Substitutions in a minibinder against an alphaproteobacterial cupin domain

The target was a cupin domain from Alphaproteobacteria, with the sequence: MRFRERTNGVTSRTTPMLTRRAFAACALCAAGGFLATAAEAQTPGLRRILMKRTDGPIDGYETLEMRVEFDPGTVVPRHTHPGVESGYVLEGDIELSVEGETPIALRAGEAFQVPTARPHSARTGAAKTVLADTYVVEKGKPLASPA

The starting design was a 64-residue helical minibinder: DEDDYNEYNREYAMEQFARYLREKAKERGGKKSFSAEELEYYAEWFAAMFGAPAEDFLDFLRRR

Predicted structure:
Amino acid sequence: MRFRERTNGVTSRTTPMLTRRAFAACALCAAGGFLATAAEAQTPGLRRILMKRTDGPIDGYETLEMRVEFDPGTVVPRHTHPGVESGYVLEGDIELSVEGETPIALRAGEAFQVPTARPHSARTGAAKTVLADTYVVEKGKPLASPA
Amino acid sequence: DEDDYNEYNREYAMEQFARYLREKAKERGGKKSFSAEELEYYAEWFAAMFGAPAEDFLDFLRRR
């Protein structure tokens, strides 16, 4: 199963059951310690943490719940999802630009939705931003595609 | 700590994106591949969207 997993961490930790290998595809929080993971942690300031997944609501779709964390000033390039995104800001602030709509600034306590396949981009403010982000998307397609 | 949490499976995301790019290349005439500049663009886009160094995706493609 590509997306199995039990996203159980990997390495050196208090709850190492979260793992490895296998999953969802396919990854690694790998390196555990710092370095290989830190090379990945030098990524452009965004981390997607899969919290829950289930099949549905209809055949061919799955629902993903993610915590998405952004360093200050992170830019999310223009992209689409093969389904709906429904998000809620837990911390910080994010400016969301959905094609065909005026950009909207959102802060903790506010929500947003992106219709299926609608191109959008985002950028975060001066503080760390955290979203609870639900995707209801077609299985077997990339979660995001360039637009 | 990054080691204790479950990041969205980056290898799965790379596999899906690589499949997307391969299908895109077929639409361009089959034997054609993307230029190095185009691949760098897609790798940087992937890095920004999924939180990985762009070179990790380029290395993933070379292994496929």

The site comprised a target strand carrying R48, I49 and L50, the nearby M66, the segment V76 to H79, and the C-terminal loop around P142 to P146. It offered mostly nonpolar side chains, including several prolines, and backbone groups available for hydrogen bonding. From the binder's first helix, Y5, N6 and Y8 met the strand, while Q16, F17 and Y20 met the C-terminal loop. From its second helix, W45 lay between that loop and target P77 and H79, with binder M49 and F50 reaching target R48. All structures were modelled, and the effect of each substitution on binding was likewise computed rather than measured.

(1) The first variant combined E2D and Y12V in the first helix, and computed binding stayed about level with the starting design. Position 2 had no persistent target contact with either acid. Valine gave up the tyrosine's marginal contact with target G140, and binder F50 lost its contact with target R48. Neither loss appeared costly in this setting, and the starting design remained the running best.

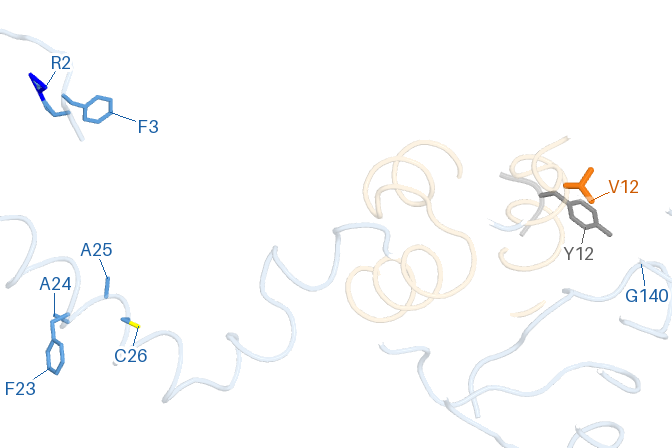
Y12V is shown with target residues including F23 and G140, with the old side chain in gray, the new one in orange and the target's residues in blue. Only one of the repeated predictions is pictured each time, with dashes for its possible hydrogen bonds; only those that persist from model to model count as bonds in the text.

(2) E7D and E11D shortened two acidic side chains in the first helix, with an essentially neutral predicted effect. E7 had only grazed target R48, I49 and L50, whereas D7 formed a backbone-to-backbone hydrogen bond with R48. Position 11 stayed off the interface. The added bond brought no evident benefit, and neither substitution was kept.

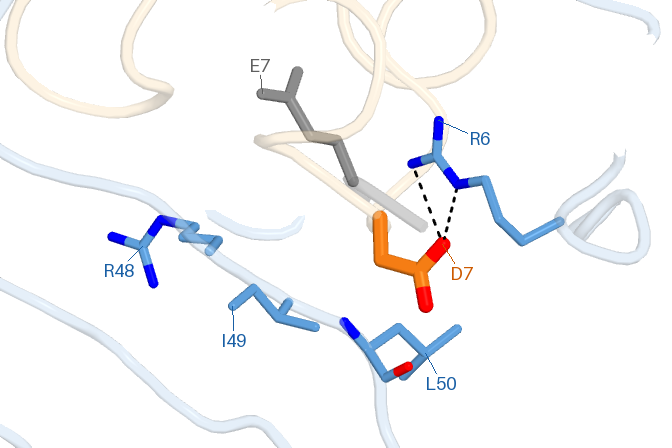
E7D is shown with target R48, I49 and L50, the old binder superimposed on the new pose.

(3) With D3S and E11D, computed binding was much the same. Neither first-helix position engaged the target steadily before or after, which probably explains the tolerance. Binder F50 again parted from target R48 as the pose shifted. The starting design was retained.

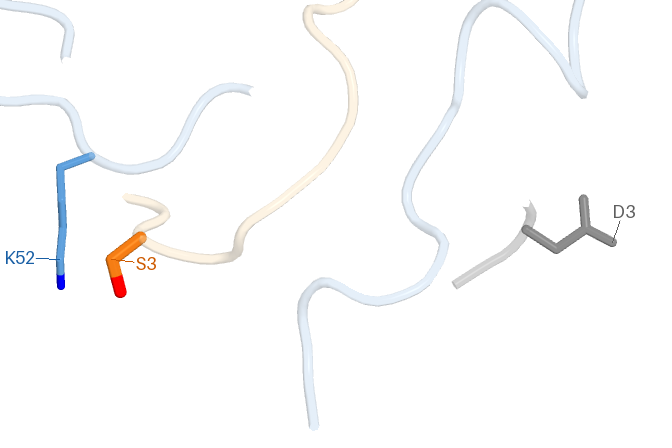
D3S is shown with target K52, the old binder superimposed on the new pose.

(4) The substitution W45F, in the second helix, made computed binding go up. Tryptophan had rested against target P77, H79, A144, S145 and P146 and donated a hydrogen bond to the backbone of R78. Phenylalanine kept the packing without the bond, and in the adjusted pose binder Y41 reached target P146. Aromatic rings pair well with proline and histidine, and the smaller ring may have fitted between them more comfortably. This variant became the running best.

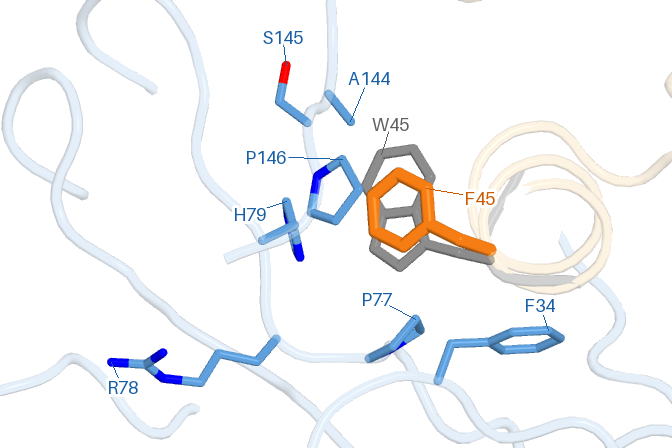
W45F is shown with target P77 to H79 and A144 to P146, the old binder superimposed on the new pose.

(5) When F17T was paired with F45M, the predicted effect was strongly negative. Both phenylalanines, one from each of the first two helices, had contacted target P146, and F45 had also reached P77 and H79. The variant could not be placed reliably on the target, so its contacts were unknown. Removing two rings from this patch was a plausible cause, although their shares could not be separated. The pair was discarded.

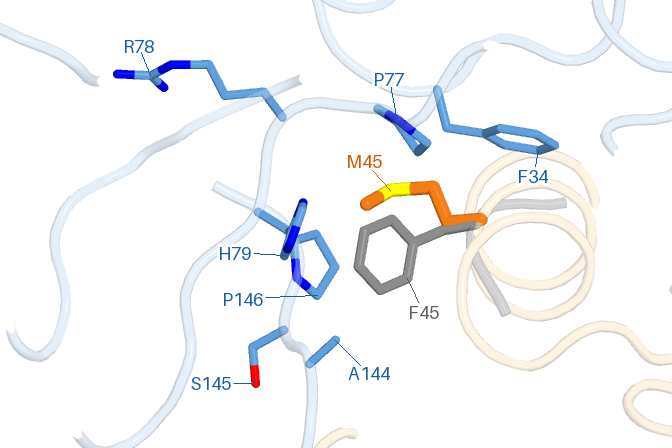
F45M is shown with target P77 to H79 and A144 to P146, the variant superimposed on the earlier design's pose.

(6) A52Y, in the loop after the second helix, came with L61V in the third helix, and computed binding went up substantially. Neither original residue had a lasting target contact; Y52 merely brushed target P44, and V61 stayed clear. As the pose shifted, binder Y5 and N9 gained hydrogen bonds to the backbone of target L50, N9 settled against I49, and binder Y41 left P146. Better engagement of the strand may have contributed, but the substituted residues' own contacts did not explain the gain, and neither could be credited alone. Both were carried forward in the new running best.

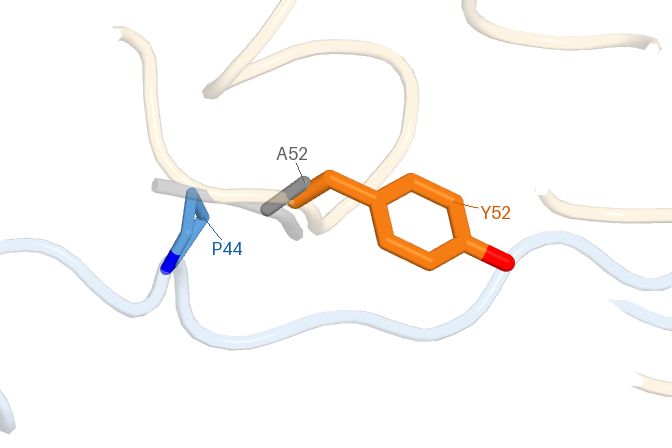
A52Y is shown with target P44, the old binder superimposed on the new pose.

(7) Computed binding went down sharply with M49E in the second helix. Methionine had lain against target V76, P77 and H79, with its backbone hydrogen-bonded to R48. Glutamate kept that bond and the H79 contact, adding a salt bridge to R48 and a hydrogen bond to H79, but lost V76 and P77. The polar gains apparently could not repay the lost nonpolar packing and the likely cost of partly burying a charge. M49 was retained.

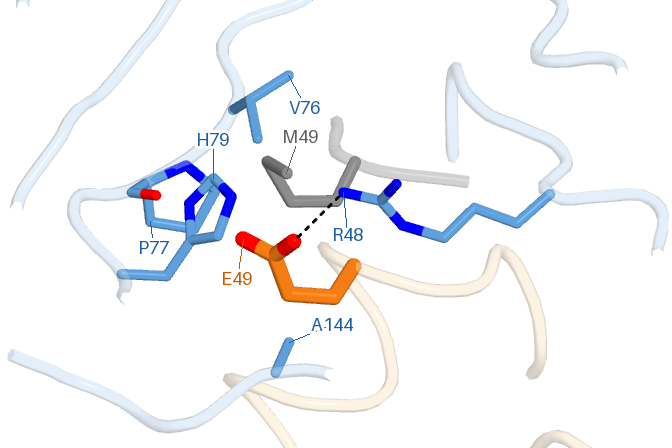
M49E is shown with target R48, V76, P77, H79 and A144.

(8) F45W together with R62F, in the third helix, had a large negative predicted effect. Tryptophan recovered its hydrogen bond to the backbone of target R78, and position 62 had no steady contact in either form. Elsewhere, binder Y12 and Q16 lost the contacts they made with target L143 in the running best, and binder E23 lost P142. The result agreed with the earlier preference for F45, although R62F may have added to the loss. Neither was adopted.

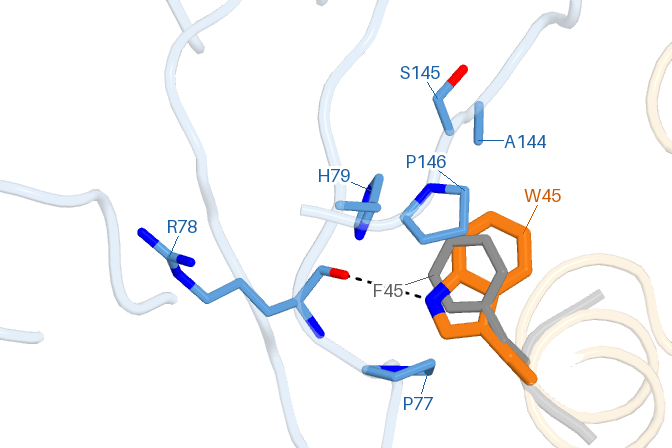
F45W is shown with target P77 to H79 and A144 to P146, the old binder superimposed on the new pose.

(9) For E40D in the second helix and L58Y in the third, computed binding went down markedly. Neither position contacted the target steadily before or after, so the contacts offered no explanation. Aspartate's weaker helix propensity or tyrosine's bulk might have disturbed the binder's own fold. The running best was unchanged.

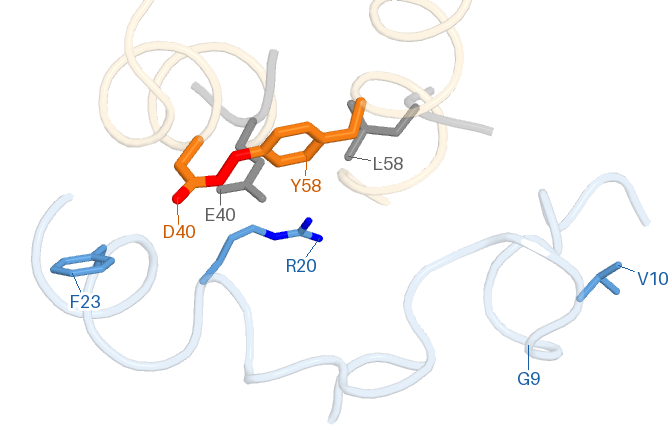
E40D and L58Y are shown with target G9, V10, R20 and F23.

(10) The predicted effect of R19E with R62W was strongly negative. R19, in the first helix, had lain along target G140, K141 and P142 and hydrogen-bonded to the backbone of K141. Glutamate, whose charged side chain cannot donate such a bond, lost it along with the G140 contact. Binder Y12, Q16 and F50 also separated from target L143, while position 62 remained off the interface. A looser hold on the C-terminal loop seemed likely, but either substitution could have contributed, and both were dropped.

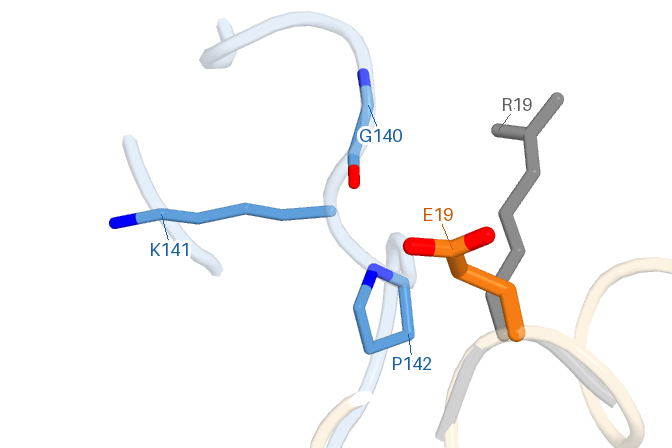
R19E is shown with target G140, K141 and P142, the old binder superimposed on the new pose.

(11) N9S, in the first helix, left computed binding about where it was. Serine preserved the hydrogen bond to the backbone of target L50 but not the packing against I49. Binder Y5 lost its own bond to L50 and gained contact with target M51. A smaller polar residue thus appeared sufficient, though N9 stayed in the running best.

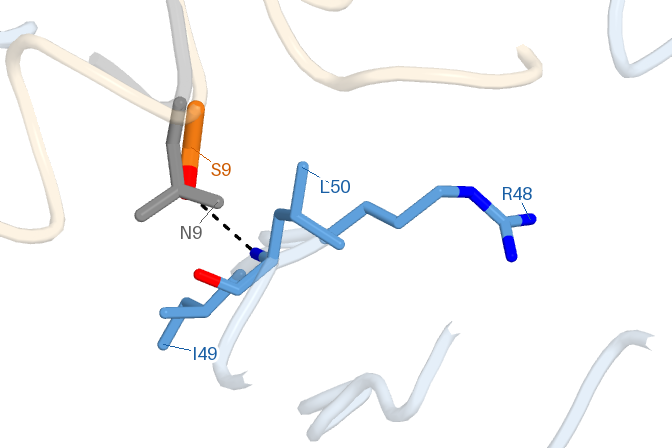
N9S is shown with target R48, I49 and L50, the old binder superimposed on the new pose.

(12) With F45Y, computed binding went down. Tyrosine kept target P77 and P146 and both touched R78 and bonded to its backbone, but lost H79, A144 and S145. Nearby, binder F46 and M49 gained contacts with the C-terminal loop, while Y42 lost target P146 and M49 lost V76. Accommodating the hydroxyl probably displaced the ring from its better position. F45 was kept.

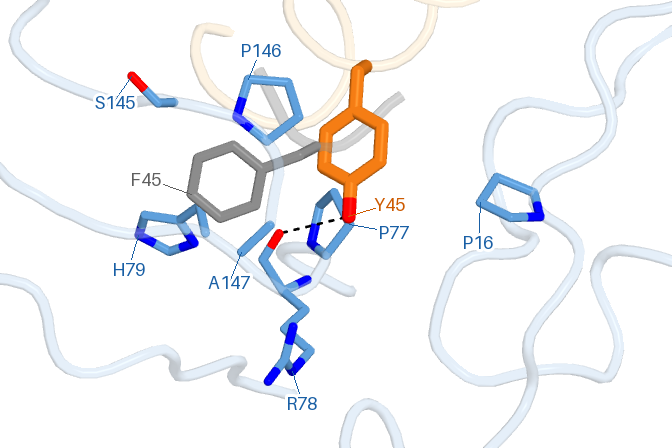
F45Y is shown with target P77 to H79 and S145 to A147.

(13) F45A had a large negative predicted effect. Of the target residues that had surrounded the ring, alanine reached only P146, and the binder took up a different pose. This single substitution suggested that the ring anchored the complex by spanning the gap between target P77 and H79 and the C-terminal loop. It was not carried forward.

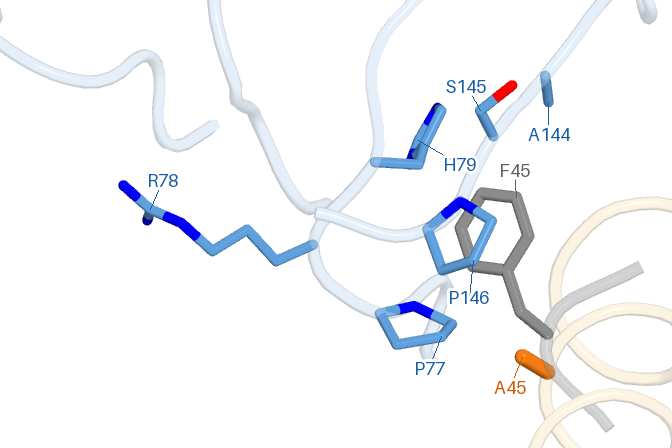
F45A is shown with target P77 to H79 and A144 to P146.

(14) R19H was combined with the reversion V61L, and computed binding went down. Histidine still contacted target G140 to P142, but bonded to the backbone of G140 instead of K141. Position 61 stayed away from the target. Binder Y41 regained target P146, whereas Y12, Q16 and F50 all lost L143. Uncovering that leucine may have caused the decline, which could not be assigned to either substitution. The running best stood.

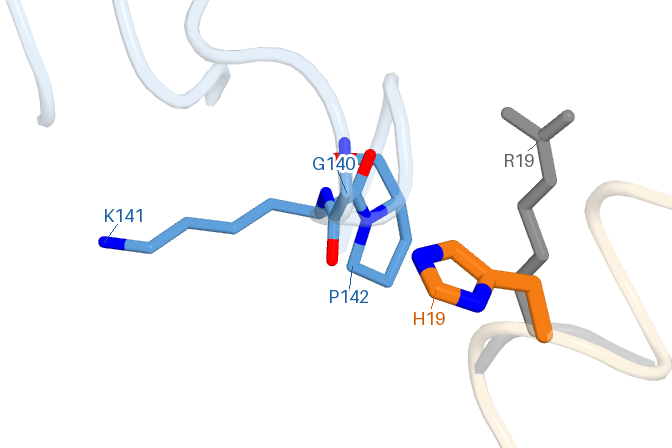
R19H is shown with target G140, K141 and P142, the old binder superimposed on the new pose.

(15) At the binder's C-terminus, R64K had a roughly neutral predicted effect. Neither residue made a persistent target contact, and the positive charge was conserved, so there was probably little to disturb. R64 was retained.

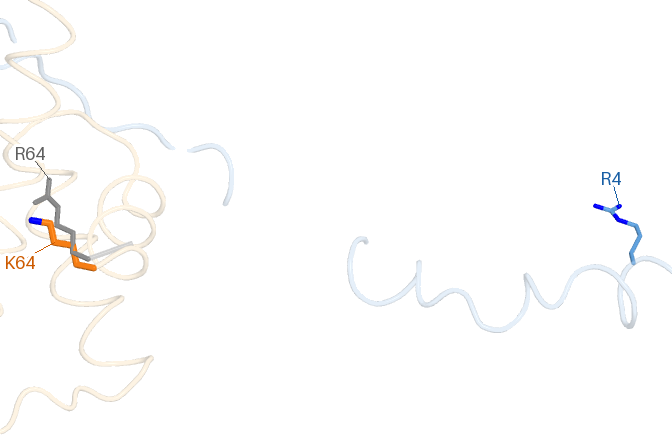
R64K is shown with target R4.

(16) F50L and R62Q together sent computed binding down steeply. F50, in the second helix, had pressed against target R48 and L143, whereas leucine only skimmed L46 and R48. Binder Y12 and Q16 also lost L143, and position 62 again made no steady contact. The ring may have completed a nonpolar cluster around L143, although an indirect effect of R62Q could not be excluded. Neither substitution was kept.

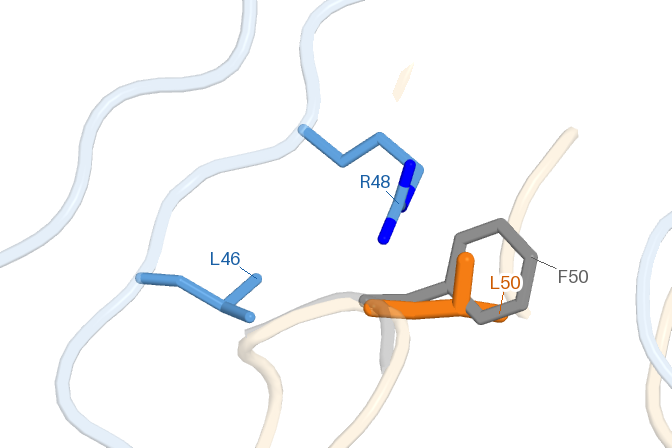
F50L is shown with target L46 and R48, the old binder superimposed on the new pose.

(17) R62K left computed binding essentially unchanged. Like arginine, lysine had no lasting contact with the target. Because it conserved the charge, this variant did not reveal whether the uncharged replacements tried earlier had been harmful in themselves. R62 remained in place.

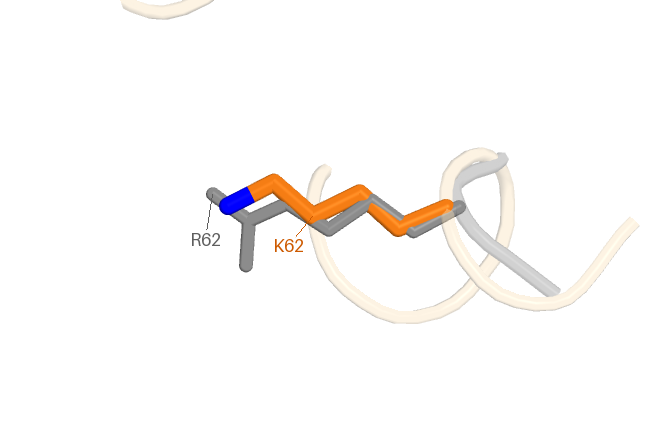
R62K is shown with the old binder superimposed on the new pose and no target residue near enough to draw.

The best design overall was variant 6, which carried W45F, A52Y and L61V. Its computed binding was far above that of the starting design, and its interface was predicted with confidence. Its sequence was: DEDDYNEYNREYAMEQFARYLREKAKERGGKKSFSAEELEYYAEFFAAMFGYPAEDFLDFVRRR

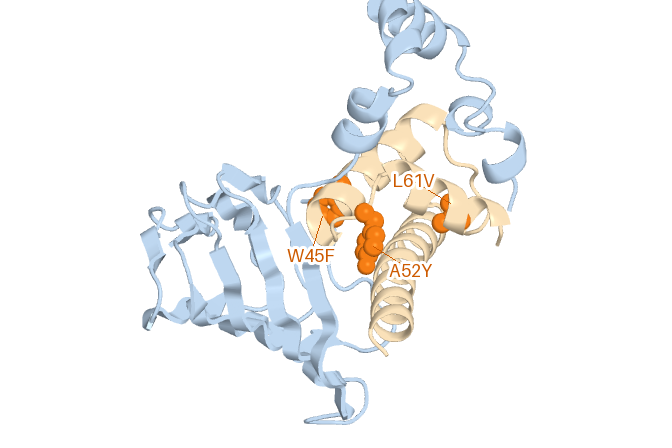
The final complex is shown with the target in pale blue, the binder in pale orange and the side chains that differ from the start as orange spheres.

The predictions favored a binder that laid nonpolar side chains between the target's V76 to H79 segment and its C-terminal loop. The clearest preferences were phenylalanine at binder position 45, over tryptophan, tyrosine or alanine, and methionine over glutamate at 49. Paired substitutions gave less certain support for F50 against target R48 and L143, and for R19 along G140 to P142. Binder Y12 and Q16 also covered L143, and computed binding went down in every variant that lost those contacts. Binder Y20 and Y42 supplied rings against target P146, while Y5 and a small polar residue at 9, asparagine or serine, held the strand around L50. Y52 and V61 were favored as a pair, for reasons the contacts left unclear.

The predictions disfavored removing the ring at 45 or trading nonpolar packing at 45 or 49 for extra polar bonds. Conservative substitutions near the binder's termini were tolerated, but the E40D and L58Y pair indicated that positions without target contacts could not be assumed free to vary.